# Designing a minibinder against a ubiquitin-like domain-containing protein

The target is a ubiquitin-like domain-containing protein from *Steinernema hermaphroditum*.

Target sequence: MFMTEQSLLLYVICLGPDNQELHARINIRCEMNYVRQEYARHFGYNPDMLTIFYKDREVGGHDTPMTLGMTGLNEELEFYTHSIGDPFE

Starting binder sequence: SRLLNLFELFDALEEIAEIVENGEYERGKRLQKEAFSRVPIDPNSPIGRLKKKLDNAKTPESFLSILRTVVVIDPQ

Modelled complex:
Amino acid sequence: MFMTEQSLLLYVICLGPDNQELHARINIRCEMNYVRQEYARHFGYNPDMLTIFYKDREVGGHDTPMTLGMTGLNEELEFYTHSIGDPFE
Amino acid sequence: SRLLNLFELFDALEEIAEIVENGEYERGKRLQKEAFSRVPIDPNSPIGRLKKKLDNAKTPESFLSILRTVVVIDPQ
């Protein structure tokens, strides 16, 4: 029998520049690449130009709330853009 | 009545977005204020900022735009 987490949804706040904040309910196994894509789609960024930090740690696209050790209470992700001085970098 | 947790708040906000999309903007605004009144909120927190944006929205379009920053991300 496959065992799943009983607490499958977490509340995560995506904090980015210019007061651009996304309030997301995500599955504990949701890859951060999907969160990156949704944030970028919503606020008009190129997802490849976004860097995500959890606390003081850069987050990879295949990281999940589970691999990052999130507990589901007011977790925050910090979004930074790379396009300083050149909008296409 | 009972205080809401954050998941219950966001469930309410999703329902409110549907209400406003169906043309019931004034009802949606009242329900939004009622839902936030049942959540203890630090006005300097991200949830406090969301409430402030919704309280300050002047049109159904801007109100809905803010509500759409509350999402469920459930990839296959």
């Amino acid at each position: 029998m496959f065992m799943t987490e009983q607490s499958l949804l977490l509340y995560v706040i995506c904090l980015g520049p210019d007061n651009q904040e996304l309030h997301a309910r995500i599955n504990i196994r949701c890859e951060m690449n999907y969160v990156r894509q949704e944030y970028a789609r919503h606020f008009g960024y190129n997802p490849d130009m976004l860097t995500i930090f959890y606390k003081d740690r850069e987050v990879g696209g295949h990281d999940t709330p589970m691999t990052l050790g999130m507990t589901g209470l007011n977790e925050e992700l910090e979004f930074y853009t790379h396009s300083i001085g050149d909008p296409f970098e | 009545s009972r205080l809401l947790n954050l998941f219950e708040l966001f469930d309410a906000l999703e329902e409110i977005a549907e209400i406003v999309e169906n043309g019931e903007y004034e009802r949606g605004k009242r329900l939004q204020k009622e839902a936030f009144s049942r959540v203890p909120i630090d006005p300097n927190s991200p949830i406090g900022r969301l409430k402030k944006k919704l309280d300050n929205a002047k049109t159904p379009e801007s109100f809905l735009s803010i509500l759409r920053t509350v999402v469920v991300i459930d990839p296959q």

All structures and changes in binding described here are predicted, not measured.

## Trial 1. Arg49 to His and Arg68 to Lys

Arg49, in the binder's third helix, lies against target Glu21 and forms a salt bridge with it. Arg68, in the fourth helix, only grazes target His42. The predicted effect of the two mutations on binding is strongly detrimental, so the starting design is retained.

Lys68 makes a backbone hydrogen bond to target His42, but His49 scarcely reaches Glu21. Histidine is shorter than arginine and usually uncharged, so the lost salt bridge is the likelier cause.

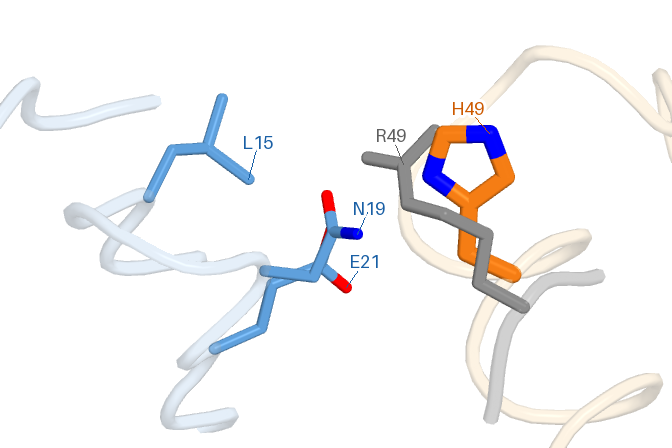
Arg49 to His near target Leu15, Asn19 and Glu21, with the old side chain gray, the new one orange and target residues blue. In every panel, a dashed line is a polar contact in that particular model; a bond that most other predictions lack is treated as absent in the text.

## Trial 2. Thr69 to Ala and Val71 to Gln

Binder Thr69, in the fourth helix, contacts target His42 and Phe43, while Val71, in the binder's strand, rests on target Leu22 and Ala24. Both hydrogen-bond to the target's backbone. Owing to these mutations, the modelled complex weakens greatly.

The backbone bonds survive and Gln71 adds a hydrogen bond to target Glu38. However, Ala69 loses Phe43, Gln71 loses Ala24, and binder Ile73 loses target Tyr34 and Val35. One new polar contact apparently cannot replace this nonpolar packing.

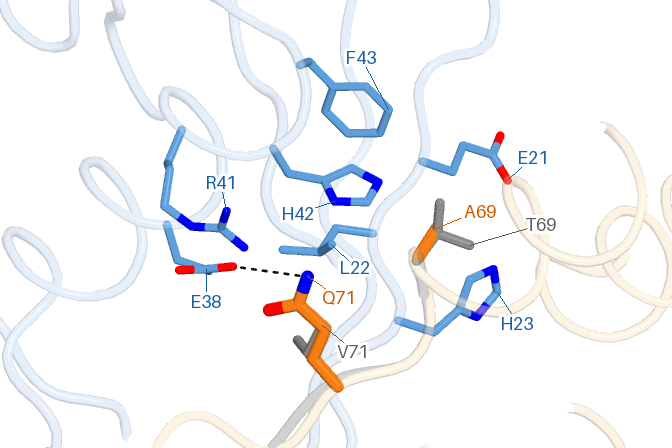
Val71 to Gln and Thr69 to Ala, with target Leu22, His23, Glu38, His42 and Phe43.

## Trial 3. Asp11 to Leu and Val71 to Ala

Asp11, in the binder's first helix, forms a salt bridge with target Arg25, and Val71 covers target Leu22 and Ala24. With both replaced, predicted binding weakens sharply.

Leu11 cannot pair with a charge and hardly meets Arg25, although binder Glu14 now bridges to it. Ala71 keeps its backbone bonds but loses the side-chain packing. Either loss could be responsible.

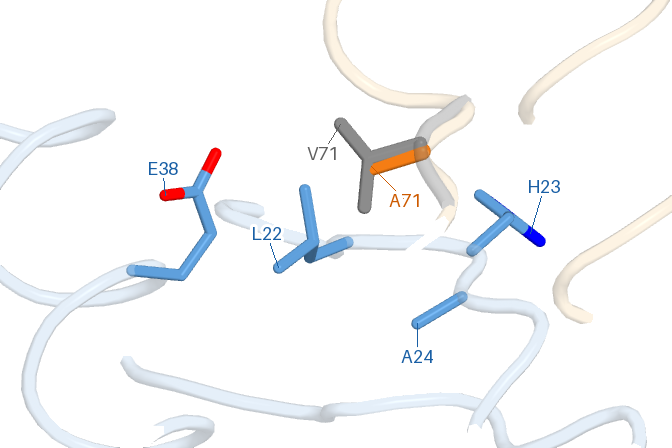
Val71 to Ala, with target Leu22, His23, Ala24 and Glu38.

## Trial 4. Arg49 to His and Ile73 to Ala

Binder Arg49 pairs with target Glu21. Ile73, in the loop after the binder's strand, nestles among target Ala24, Ile26, Tyr34, Val35 and Glu38. The double mutant is predicted to bind far more weakly than the best design so far.

No reliable bound structure emerges. Alanine probably leaves the largely hydrophobic pocket underfilled, but His49 also featured in the setback of trial 1, so the blame cannot be apportioned.

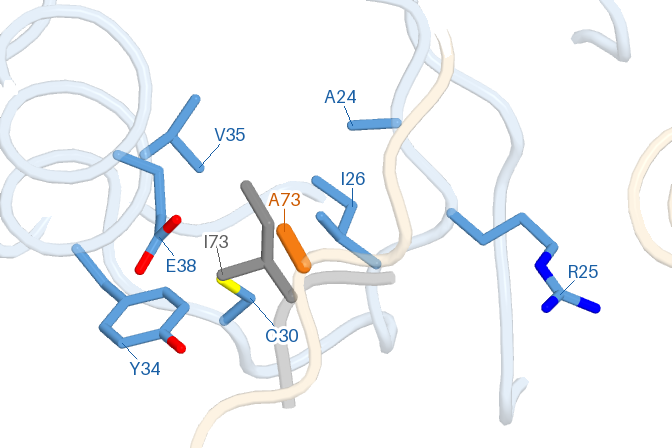
Ile73 to Ala amid target Ala24, Ile26, Tyr34, Val35 and Glu38.

## Trial 5. Arg49 to Pro

Here the binder's Arg49, the partner of target Glu21, is changed alone. The computed effect on binding is severely detrimental.

The variant cannot be placed on the target with confidence. Proline removes the positive charge and lacks the backbone NH that a helix uses for hydrogen bonding, so it may disturb both the salt bridge and the helix.

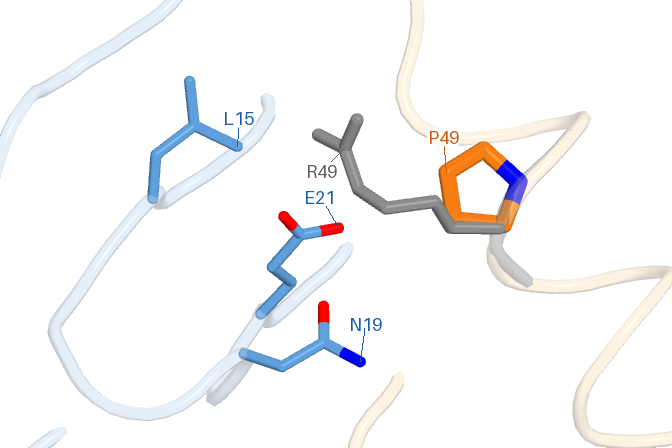
Arg49 to Pro, laid onto the earlier design's pose, near target Leu15, Asn19 and Glu21.

## Trial 6. Leu50 to Tyr and Val71 to Tyr

Leu50, in the binder's third helix, leans on target His23, while Val71 sits over the neighboring Leu22 and Ala24. Owing to the two tyrosines, the complex is expected to weaken greatly.

The bound arrangement is too uncertain to assign contacts. Large aromatic rings may crowd this target strand, though one tyrosine alone could be at fault.

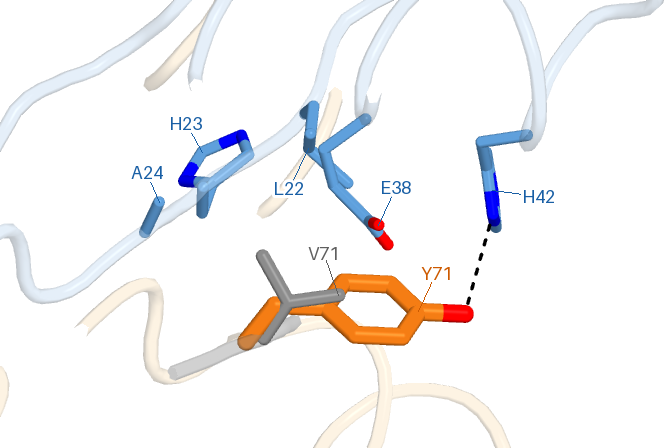
Val71 to Tyr, with target Leu22, His23, Ala24, Glu38 and His42.

## Trial 7. Val70 to Gln and Pro75 to Gln

Val70, in the binder's strand, only brushes target His23. Pro75, near the binder's C-terminus, lies against target Cys30 and Tyr34. With glutamine at both positions, predicted binding falls steeply.

Gln70 makes only glancing contacts, and Gln75 keeps Tyr34 but loses Cys30. Proline's compact, rigid ring may suit this patch better than a flexible polar chain, although contacts also shift elsewhere and neither mutation is tested alone.

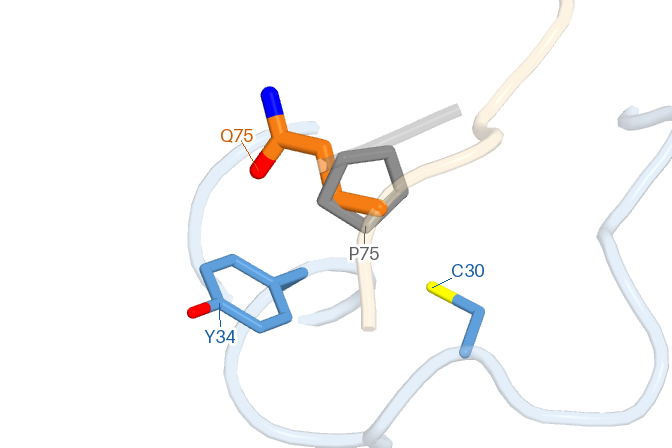
Pro75 to Gln beside target Cys30 and Tyr34.

## Trial 8. Arg49 to Ser

Serine, which is small and polar, replaces the binder arginine that pairs with target Glu21. This binder is predicted to bind much more weakly than the best design so far.

Ser49 has almost no contact with Glu21, and a new salt bridge to it from binder Lys53 does not compensate. Since this mutation stands alone and is less disruptive to a helix than proline, it suggests that arginine's reach and charge matter in themselves.

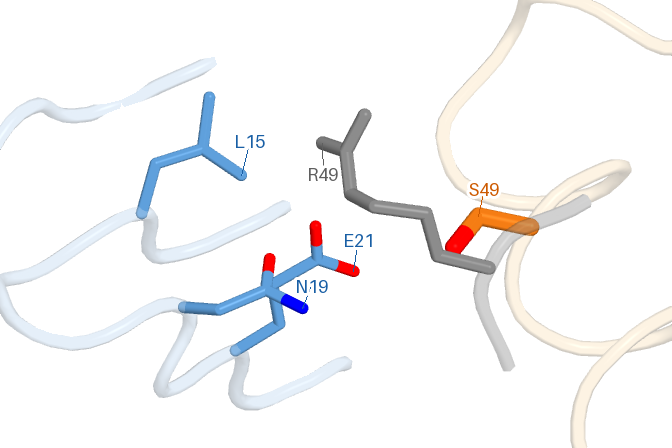
Arg49 to Ser near target Leu15, Asn19 and Glu21.

## Trial 9. Leu50 to Glu

Binder Leu50 presents a nonpolar surface to the ring of target His23. The predicted effect of glutamate here is strongly unfavorable.

No dependable pose is found. A carboxylate is costly to strip of water and would sit near target Glu21, so either burial or repulsion could explain the result.

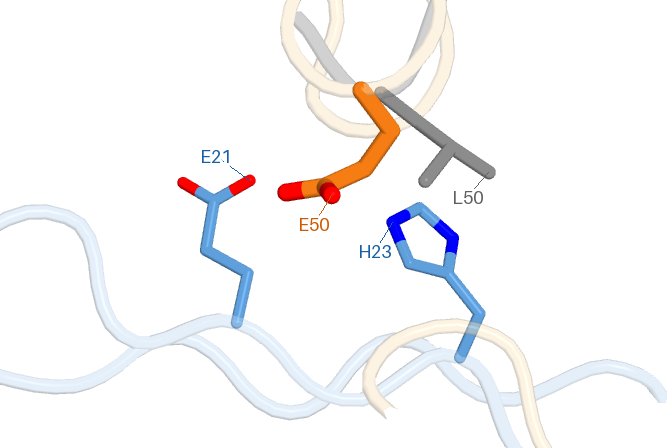
Leu50 to Glu, laid onto the earlier design's pose, with target Glu21 and His23.

## Trial 10. Thr69 to Val

Binder Thr69 touches target His42 and Phe43 and bonds to the backbone of His23. Valine has a similar shape, with a methyl in place of the hydroxyl. Owing to this exchange, the modelled complex weakens greatly.

Val69 keeps the backbone bond and Phe43 but trades His42 for target Leu22, while binder Lys53 loses its hydrogen bond to target Asn19. Threonine's hydroxyl, which alanine also lacks, may help position this segment, though the contacts do not fully explain so large a loss.

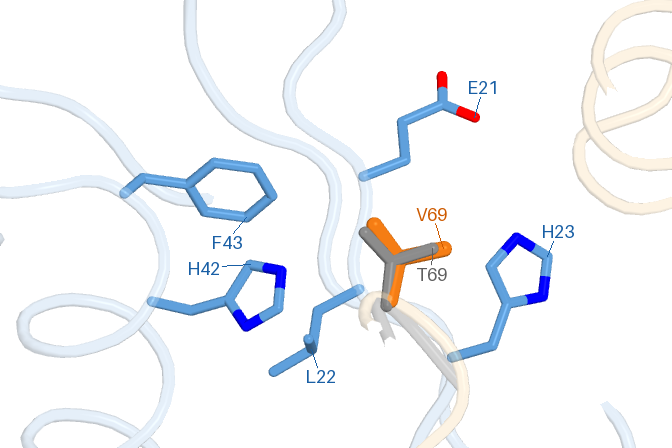
Thr69 to Val, with target Leu22, His23, His42 and Phe43.

## Trial 11. Val72 to Ala

Val72, in the binder's strand, rests against target Arg25. With alanine in its place, predicted binding holds about steady, and the starting design remains the best so far.

Ala72 only skims Arg25, which gains a salt bridge from binder Glu14. The valine's packing seems to contribute little, or to be easily offset.

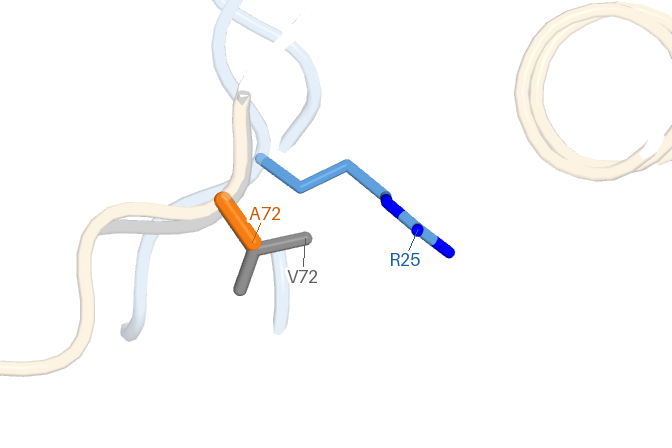
Val72 to Ala beside target Arg25.

## Trial 12. Pro46 to Ala and Lys52 to Arg

Both residues lie in the binder's third helix. Pro46 contacts target Ile13 and Leu15, whereas Lys52 has no lasting contact with the target. This binder is predicted to bind more strongly than the best design so far, and both mutations are carried forward.

Ala46 retains only Ile13, and Arg52 still makes no consistent contact. Binder Phe10 shifts from target His23 to Arg25, and Glu14 bridges to Arg25. That bridge also appears in much poorer variants, so the contacts do not explain the gain. The helix may settle more favorably, but neither mutation can be credited alone.

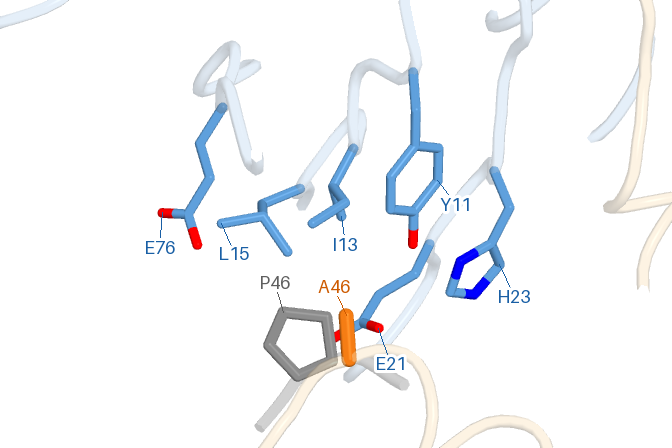
Pro46 to Ala, with target Tyr11, Ile13, Leu15 and Glu21.

## Trial 13. Arg49 to Gln and Val70 to Asn

In the new best design, binder Arg49 still pairs with target Glu21, and Val70 just reaches target His23. The computed effect of these mutations on binding is highly detrimental.

The model yields no trustworthy complex. Glutamine is fairly long but cannot form a salt bridge, and asparagine favors a strand less than valine does, so both may contribute.

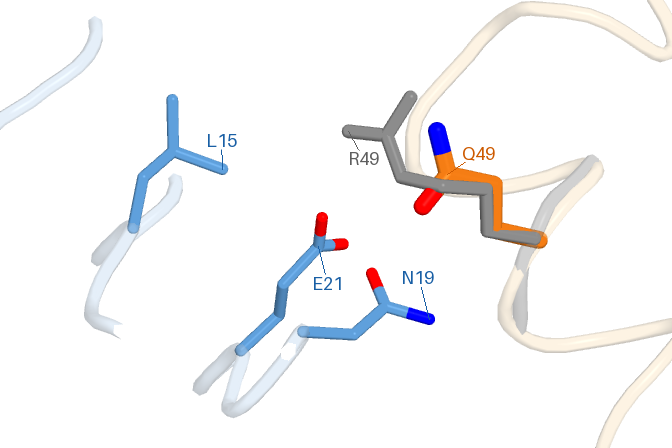
Arg49 to Gln, laid onto the earlier design's pose, near target Leu15, Asn19 and Glu21.

## Trial 14. Val70 to Tyr and Ile73 to Leu

Binder Val70 makes only a marginal contact with target His23. Ile73 fills the pocket of target Ala24, Ile26, Tyr34, Val35 and Glu38, and bonds to the backbone of Arg25 and Asn27. Owing to the two mutations, the predicted complex weakens substantially.

Tyr70 lies against His23 and Arg25 and hydrogen-bonds to the latter, but binder Phe10 and Glu14 lose their contacts with Arg25. Leu73 gives up Ala24, Tyr34 and the bond to Asn27. The pocket may prefer isoleucine's branching, or the tyrosine may displace useful partners.

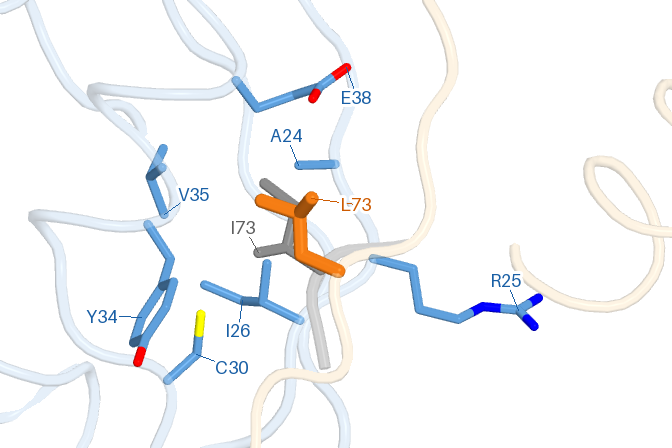
Ile73 to Leu amid target Ala24, Ile26, Tyr34, Val35 and Glu38.

## Trial 15. Leu50 to Met

Binder Leu50, which lies against target His23, is exchanged for an unbranched hydrophobic residue. With methionine, predicted binding weakens, though less drastically than with glutamate.

Met50 still contacts His23, so no lost contact accounts for the decline. Nonpolar character appears to help here, and leucine's less flexible, branched shape probably fits better.

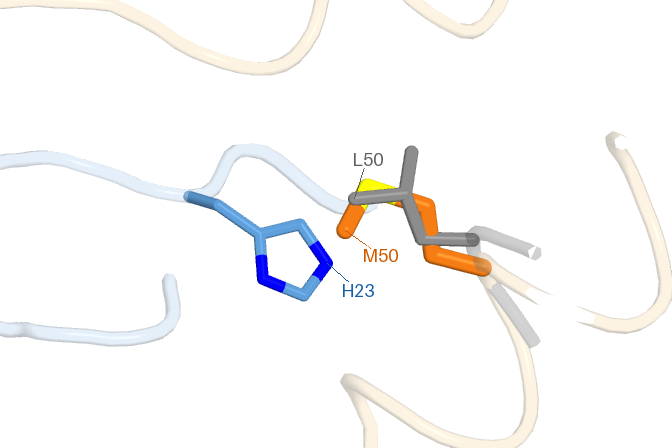
Leu50 to Met beside target His23.

## Trial 16. Arg49 to Ile and Val70 to Ile

Isoleucine replaces both binder Arg49, which pairs with target Glu21, and Val70, which grazes target His23. This binder is expected to bind far more weakly than the best design so far.

Ile70 changes little, while Ile49 contacts target Ile13 instead of Glu21, leaving that charge to binder Lys53. Binder Phe7 loses target Leu10 and Tyr11, and Asp11 loses its bridge to target Arg25. Removing Arg49 may therefore alter how the whole binder sits.

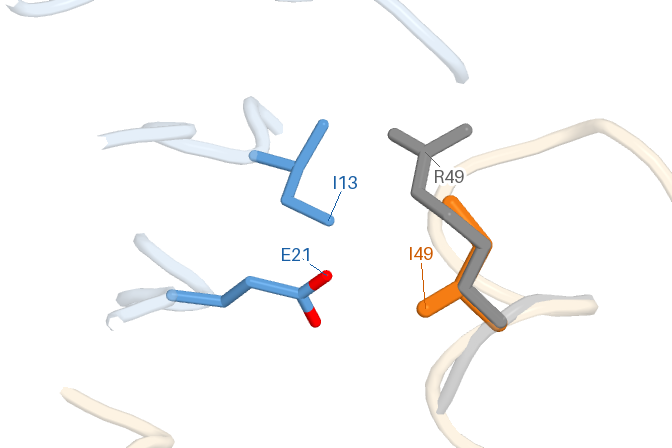
Arg49 to Ile, with the old binder laid onto the new pose, near target Ile13 and Glu21.

## Trial 17. Ala46 to Ser and Arg68 to Glu

Binder Ala46 touches target Ile13, and Arg68 lies at the fringe of target His42. The predicted effect of the pair on binding is strongly detrimental.

The contacts are essentially unchanged and offer no explanation. Serine may suit the helix and the nonpolar Ile13 less well, or the charge reversal at position 68 may be unfavorable near an acidic target surface.

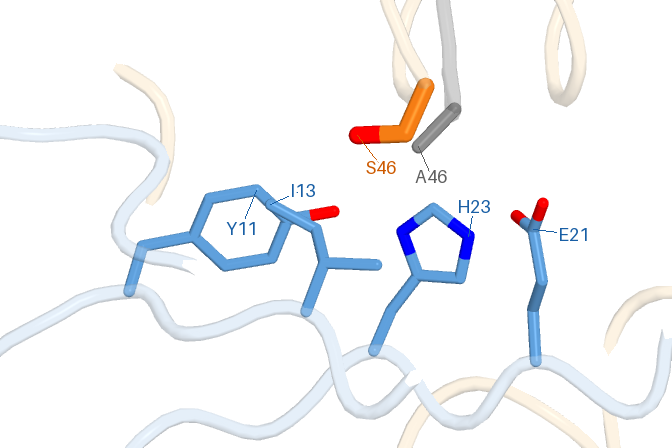
Ala46 to Ser, with target Tyr11, Ile13, Glu21 and His23.

## Trial 18. Phe10 to Ala

Phe10, in the binder's first helix, lies against target Tyr11 and Arg25. Owing to its replacement by alanine, the modelled complex strengthens, and the mutation is kept.

Ala10 loses Tyr11 but still touches Arg25. Binder Val70 now rests properly on target His23, and Val71 gains a further hydrogen bond to Arg25 through its backbone. Removing the bulky ring probably lets the binder's strand seat more closely.

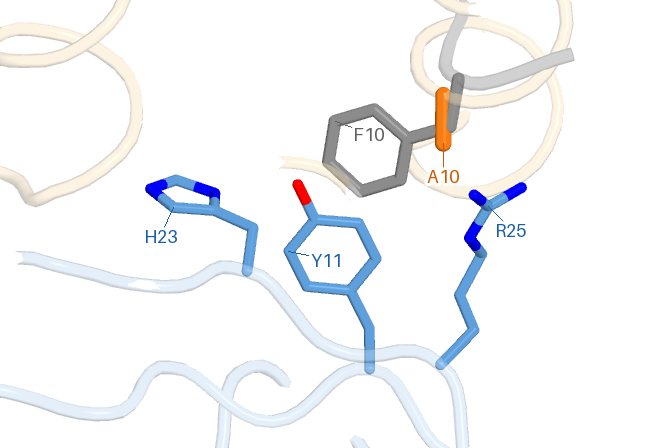
Phe10 to Ala, with target Tyr11, His23 and Arg25.

## What the target wants from a binder

The best design overall carries Phe10 to Ala, Pro46 to Ala and Lys52 to Arg. It has a confidently modelled interface and is predicted to bind more strongly than the starting design.

Final binder sequence: SRLLNLFELADALEEIAEIVENGEYERGKRLQKEAFSRVPIDPNSAIGRLKRKLDNAKTPESFLSILRTVVVIDPQ

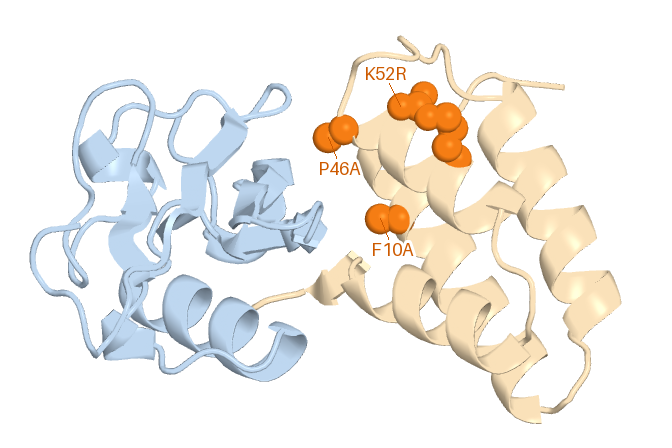
The whole final complex, with the target pale blue, the binder pale orange and the side chains that differ from the start as orange spheres.

The predictions favor a binder whose residues 69 to 73 pair with the target's backbone at His23 and Arg25. Along this segment they favor threonine at 69 against target His42 and Phe43, valine at 71 over Leu22 and Ala24, isoleucine at 73 in the pocket by Ile26 and Val35, and proline at 75 beside Cys30 and Tyr34. The evidence for the last three comes only from paired mutations. Position 72 tolerates alanine.

In the binder's third helix, the predictions favor the long, positive Arg49 opposite target Glu21 and the nonpolar Leu50 against His23. Alanine at 46 does well in combination with Arg52. In the first helix, Leu6 and Phe7 cover target Tyr11, Asp11 and Glu14 pair with target Arg25, and the small alanine is preferred to phenylalanine at 10.

The changes to avoid, on these predictions, are replacing Arg49, putting a negative charge at 50, removing the hydroxyl at 69, and giving up close nonpolar packing along the strand for an extra hydrogen bond.